# A minibinder for an Aspergillus F-box domain protein

A helical tyrosine sits at the centre of this site on an Aspergillus F-box domain protein, with a hydrophobic surface to one side and an arginine-bearing strand to the other. Its partner is a 68-residue minibinder. The structures and binding effects described here all come from prediction, not measurement.

Target sequence: MQEKDNPRPKTTLLCLPPELHLLISTYLSFPAIVYFRITCAYLYSLLPPLTHAQLLLAETTEFALSKDIYACRYCLRLRPASRFADRMRRRRRGKFGRDAEKRFCVECGLQPRKGTDGEARYGPGAQMRIDGVLYVICMTCRGFGPMYAGGILCQECGLERARMRRREILLKGRELGLYGETTDEG

Starting binder: NSEELDAALEESAAEGQKIVDKYFGGMLDFGENSPEDVSPEDEDELEELIIATLLIDPEFREFLKELA

That tyrosine, target Y35, is initially surrounded by binder F24 from helix 1, F30 from the long loop that follows, and L46, L49 and I50 from helix 2. Binder E32 pairs with target R77 and R79, while helix 3 rests against target L23 and Y27. Each step modifies the reference, meaning the best design so far, and is compared with it.

## Step 1: M to I at position 27, F to L at position 30

For the I27/L30 variant, predicted affinity declines sharply. Binder F30 normally nestles among target F30, V34, Y35, F63, I69 and L78, whereas leucine only grazes V34, I38 and R77. Nearby in the loop, I27 gains packing that methionine lacked, on target V34, Y35 and F63. Losing the aromatic ring probably outweighs that gain, though the substitutions are not separated.

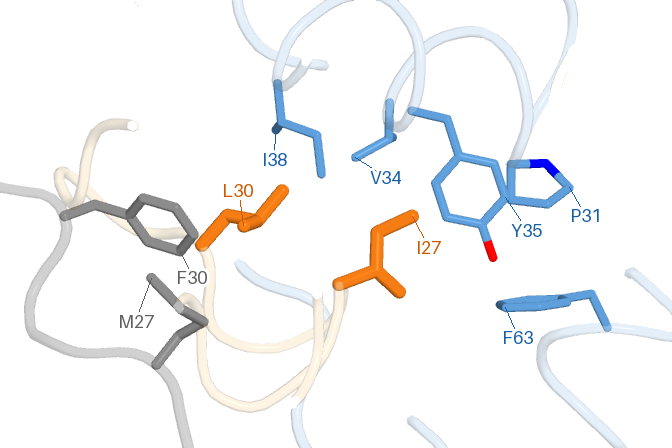
F to L at position 30 and M to I at position 27 near target P31, V34, Y35, I38 and F63, with the old binder overlaid on the new pose (old side chains gray, new orange, target blue). Throughout, dashed lines are the polar contacts of just the one model drawn; only those that persist from model to model count as bonds in the text.

## Step 2: G to Y at position 31, L to E at position 49, F to W at position 63

As a variant of the reference, this is predicted to be a far weaker binder. It cannot be placed reliably, so only the old contacts guide us: G31 brushes target R77 and L78, L49 lies against target Y35, and binder F63 meets target L23. A charge beside Y35 could be costly, as could either bulkier ring.

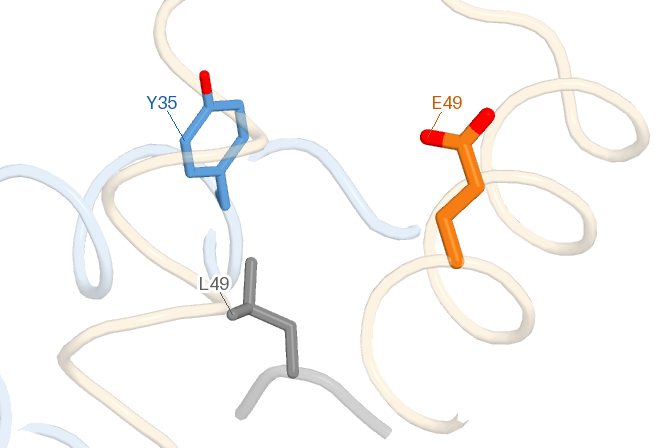
L to E at position 49 beside target Y35, overlaid on the reference pose.

## Step 3: D to Y at position 29, N to F at position 33, F to D at position 63

The bottom line on this trio is much poorer predicted binding, with no dependable pose. In the reference, loop residue D29 has no steady partner, N33 touches target I38, and binder F63 covers target L23. Aspartate is a poor match for a leucine surface, but the loop substitutions may contribute too.

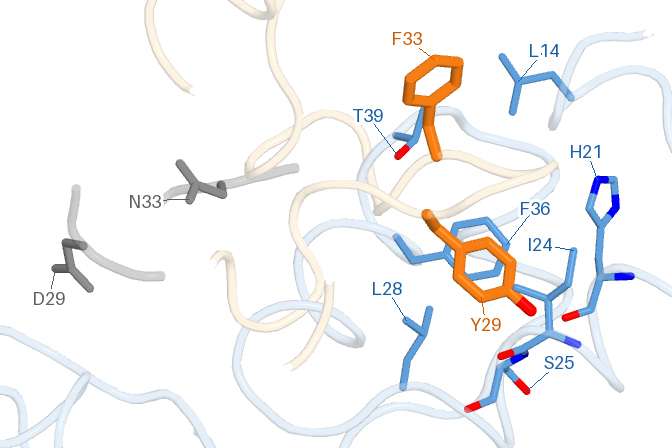
D to Y at position 29 and N to F at position 33, overlaid on the reference pose, with target residues including L14, I24, F36 and T39.

## Step 4: I to T at position 50, E to W at position 59, F to I at position 60

Computed affinity shows a steep decline from the reference, and the variant's placement is uncertain. Binder I50 ordinarily sits among target L13, A32, Y35 and F36, while E59 and F60 in helix 3 lean on target Y27. A smaller, polar threonine plausibly suits that greasy patch badly, although helix 3 changes at the same time.

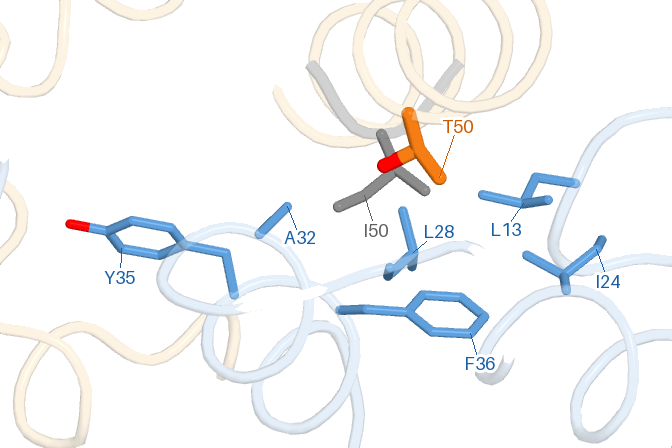
I to T at position 50, overlaid on the reference pose, among target L13, I24, L28, A32, Y35 and F36.

## Step 5: N to E at position 33, L to Y at position 54

When binding is modelled, this pair hurts it badly. The original N33 contacts target I38, and L54 in helix 2 contacts target I24 and L28. Without a trustworthy pose for the variant, those contacts do not tell us whether the new charge, the new ring or their combination is responsible.

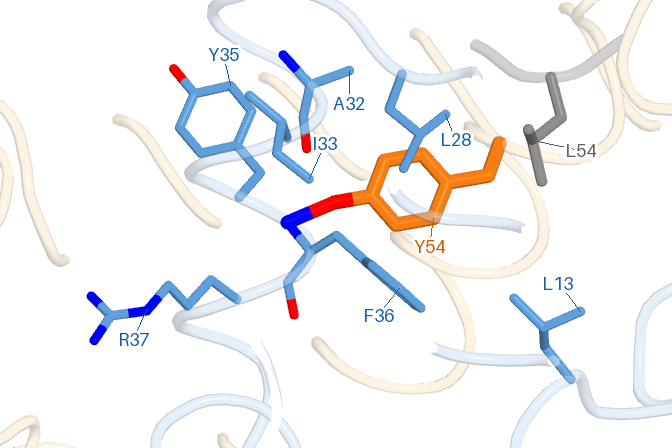
L to Y at position 54, with target residues including L13, L28, A32 and F36.

## Step 6: F to S at position 24, V to I at position 38, F to V at position 63

For predicted binding, this combination is about neutral, and it is not kept. S24 gives up the phenylalanine's packing on target P31, A32, Y35 and F63 and its backbone hydrogen bond to K67. Binder position 38 stays marginal, and V63 meets target Y27 instead of L23. The pose shifts, shedding some other contacts but bringing binder A13 against target P31, Y35 and F63, which may compensate.

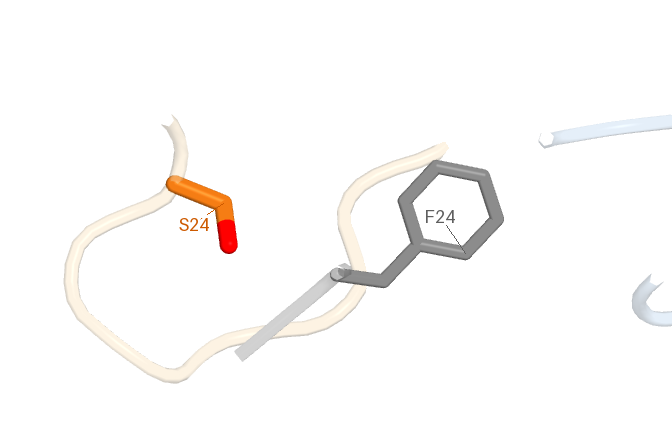
F to S at position 24, with the old binder overlaid on the new pose and no target residue close enough to draw.

## Step 7: D to I at position 29, P to W at position 35, I to E at position 50

For the I29/W35/E50 variant, expected affinity falls a long way, and no convincing pose emerges. D29 has no steady contact to lose, but loop residue P35 fits against target C40, A41 and Y44. Tryptophan may disrupt that fit, and glutamate would bring a charge into the hydrophobic patch that I50 occupies.

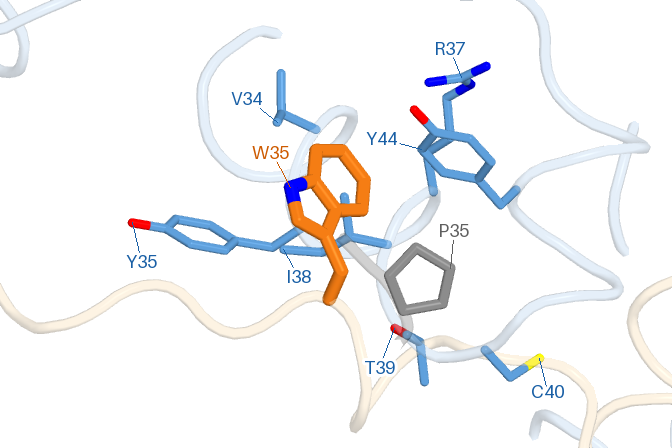
P to W at position 35, overlaid on the reference pose, near target residues including I38, C40 and Y44.

## Step 8: E to L at position 43, E to G at position 47, D to H at position 57

This variant is modelled as a much weaker binder than the reference, with its position unresolved. Beforehand, E43 touches target L14, E47 rests on target L13 and hydrogen-bonds to its backbone, and D57 skims target Y27. Glycine cannot make that side-chain bond and may also loosen helix 2, though its share of the loss is unknown.

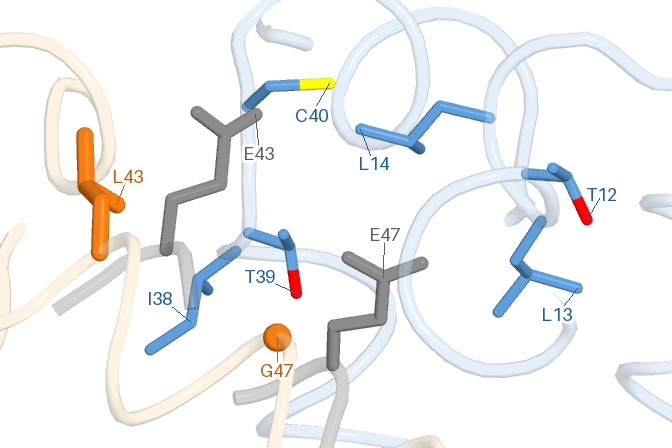
E to G at position 47 and E to L at position 43, with target T12, L13, L14, I38, T39 and C40.

## Step 9: F to I at position 30, G to Q at position 31

The upshot of this pair is poorer predicted binding. I30 makes a backbone hydrogen bond with target L78, but retains packing only on V34 and L78. Q31 reaches further than glycine, touching target L50 and bonding to the backbones of L50 and L76. The new bonds apparently cannot replace the aromatic packing, and binder E43 also loses target L14.

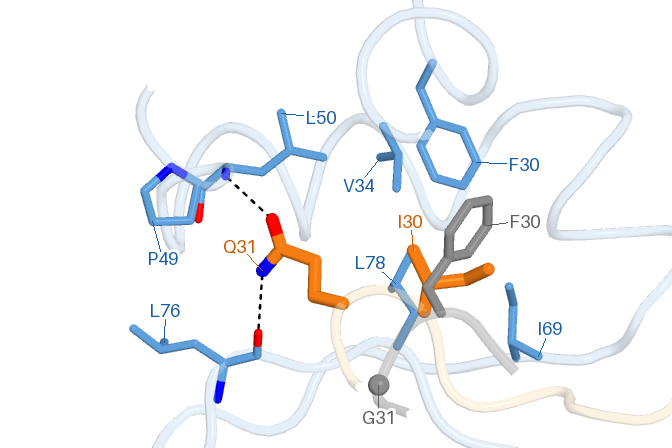
F to I at position 30 and G to Q at position 31, with target residues including V34, L50, L76 and L78.

## Step 10: F to L at position 24, G to Y at position 25, L to Y at position 54

For predicted binding, these substitutions are beneficial, and all three carry forward into a new reference. Y54 keeps leucine's contacts with target I24 and L28 and adds L13 and F36, suggesting that the ring fills this hydrophobic patch more completely. L24 lies on target Y35 and I38, away from P31, A32 and F63, while Y25 finds no steady partner.

The pose shifts as well. Binder L46, L49 and I50 leave target Y35, and V20 moves onto it. M27 reaches target I38, and D29 pairs with target R83. No single substitution can take the credit, especially as Y54 also appears in the unfavorable step 5.

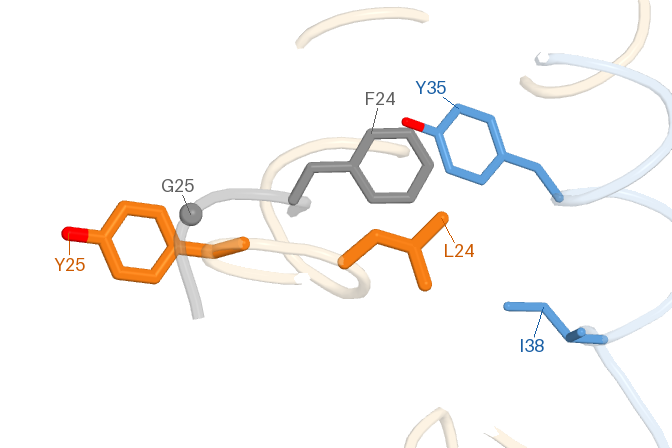
F to L at position 24 and G to Y at position 25 near target Y35 and I38, with the old binder overlaid on the new pose.

## Step 11: D to H at position 57, F to V at position 60

Modelled affinity drops far below the new reference. There, loop residue D57 hydrogen-bonds to both the side chain and backbone of target S29, whereas histidine merely rests on L28 and A32. V60 trades phenylalanine's contacts with target Y27 and L28 for I24. These losses probably outweigh gains elsewhere, including a hydrogen bond from Y54 to target H21.

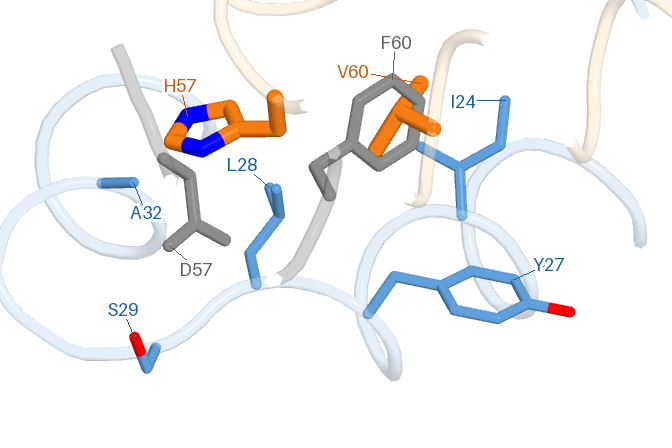
D to H at position 57 and F to V at position 60, with target I24, Y27, L28, S29 and A32.

## Step 12: F to W at position 30, D to A at position 44, E to Q at position 47

Evaluated computationally, this set greatly hurts binding and leaves the pose undetermined. In the reference, binder F30 fills its pocket and bonds backbone to backbone with target L78, while D44 grazes target K10 and E47 touches target T12. Tryptophan may be too large for the pocket, though removing two negative charges could also matter.

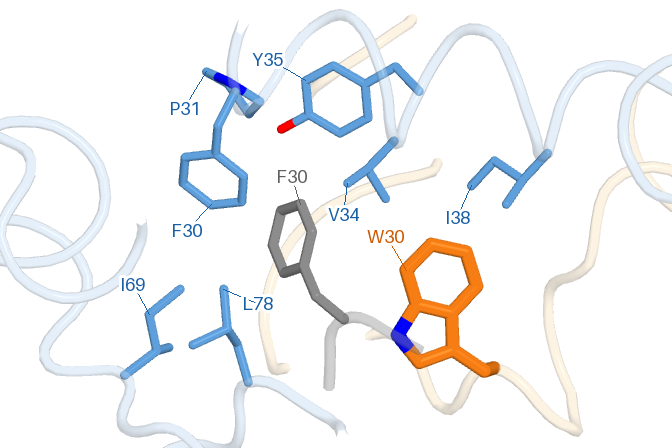
F to W at position 30, overlaid on the reference pose, among target residues including F30, V34, Y35, I69 and L78.

## Step 13: E to D at position 32, T to A at position 53

For the D32/A53 variant, predicted affinity declines. The contacts offer little explanation: D32 preserves the loop's salt bridge to target R77, and A53 in helix 2 still meets target Y35 and F36. Both side chains are shorter, so they may engage the same partners less well.

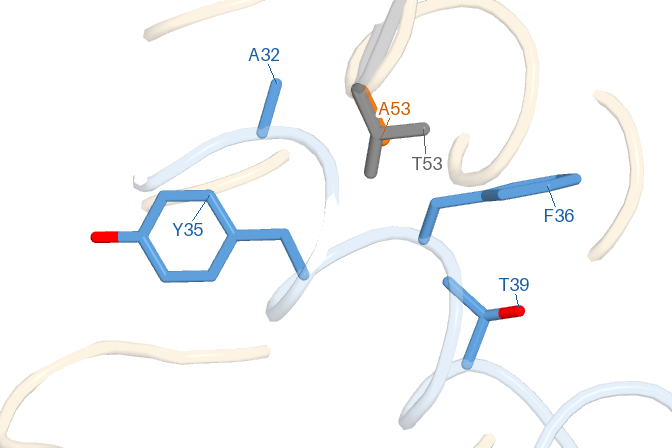
T to A at position 53, with target A32, Y35, F36 and T39.

## Step 14: L to T at position 46, E to Y at position 47, D to T at position 57

Relative to the reference, this is expected to be a far weaker binder, and it has no reliable placement. The substitutions affect L46 against target L14, T39 and C40, E47 against target T12, and D57 at target S29. Losing aspartate's hydrogen bonds would echo step 11, but reduced hydrophobic packing at position 46 is also plausible.

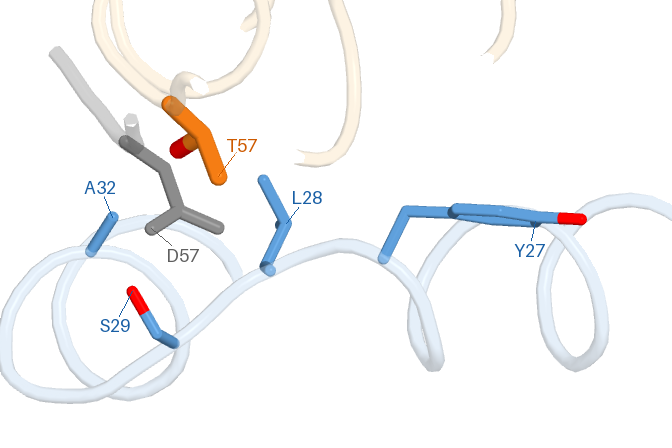
D to T at position 57, with target Y27, L28, S29 and A32.

## Step 15: V to A at position 20, F to L at position 30

The verdict on this pair is much poorer computed binding, without a credible pose. Both substitutions shrink side chains that contact target Y35 in the reference. Leucine at position 30 accompanies a large loss here as in step 1, which points toward the missing ring without clearing A20.

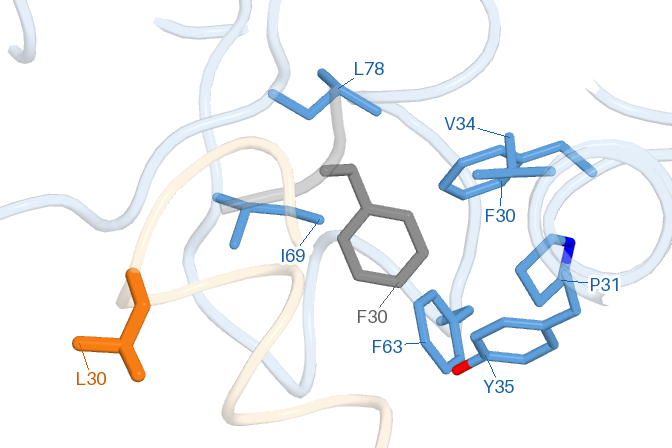
F to L at position 30, overlaid on the reference pose, among target F30, P31, V34, Y35, F63, I69 and L78.

## Step 16: N to H at position 33, I to L at position 50, I to V at position 51

Predicted affinity registers a decline from the reference. L50 retains target L13, L14, F36 and T39 but loses L43, and V51 scarcely reaches target L13, where isoleucine sat firmly. Position 33 is peripheral either way. Even conservative substitutions seem able to loosen the fit of helix 2.

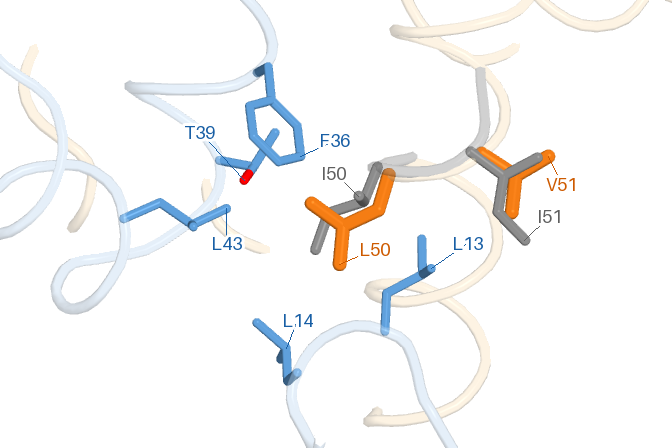
I to L at position 50 and I to V at position 51, with target L13, L14, F36, T39 and L43.

## Step 17: L to F at position 24, D to N at position 42

For modelled binding, this pair is beneficial, and both substitutions are kept. F24, the starting residue, contacts target Y35 and I38 just as leucine does, perhaps covering them better with its broad ring. Loop position 42 has no steady contact before or after, though it loses a charge. Elsewhere, D29 switches its salt bridge from target R83 to R77, and N33 settles on target I38. Either substitution could contribute.

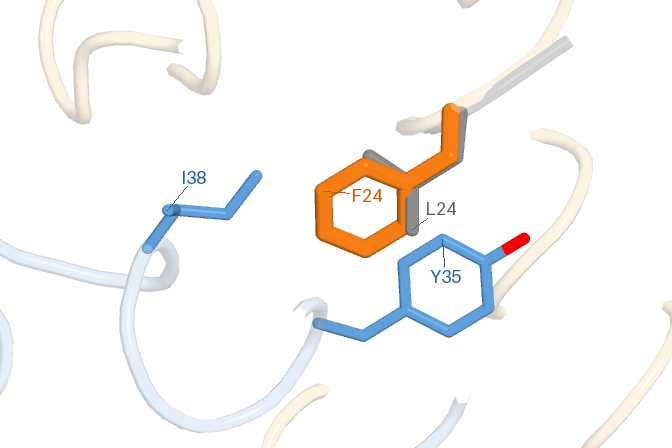
L to F at position 24 beside target Y35 and I38.

## What this target wants from a binder

The best design overall comes from step 17 and is predicted to bind far better than the start. Its net substitutions are G to Y at position 25, D to N at position 42 and L to Y at position 54.

Final binder: NSEELDAALEESAAEGQKIVDKYFYGMLDFGENSPEDVSPENEDELEELIIATYLIDPEFREFLKELA

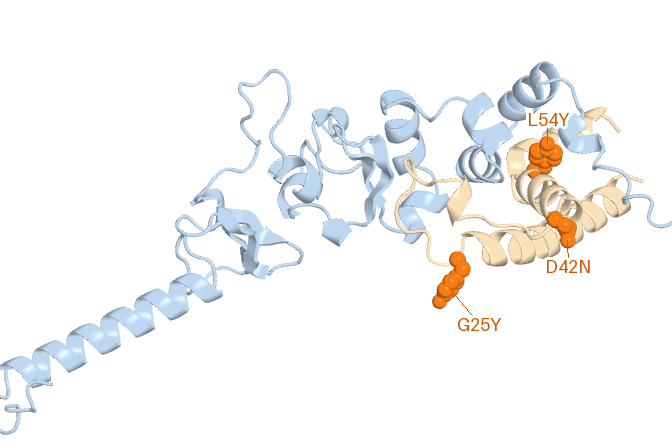
The final complex, with the target pale blue, the binder pale orange and side chains that differ from the start as orange spheres.

The predictions favor phenylalanine at binder position 30, its ring among target F30, Y35, F63 and I69 and its backbone bonded to L78. Every variant with leucine, isoleucine or tryptophan there fares worse. They also favor a close-fitting hydrophobic face on helix 2, with L46, I50 and Y54 spanning target L13, L14, I24, L28, F36 and T39. Binder V20, F24, M27, T53 and I56 cover target Y35, although position 24 tolerates change when the pose adjusts, and the binder's aromatic F60 and F63 lie on target Y27.

Around that core, the preferred polar partners are acidic: D29 and E32 for target R77 and R79, and D57 for target S29. The predictions argue against polar or charged replacements for the hydrophobic residues of helix 2, smaller side chains at position 60, and giving up D57. Because every step combines substitutions, these preferences remain inferences, strongest where several variants agree.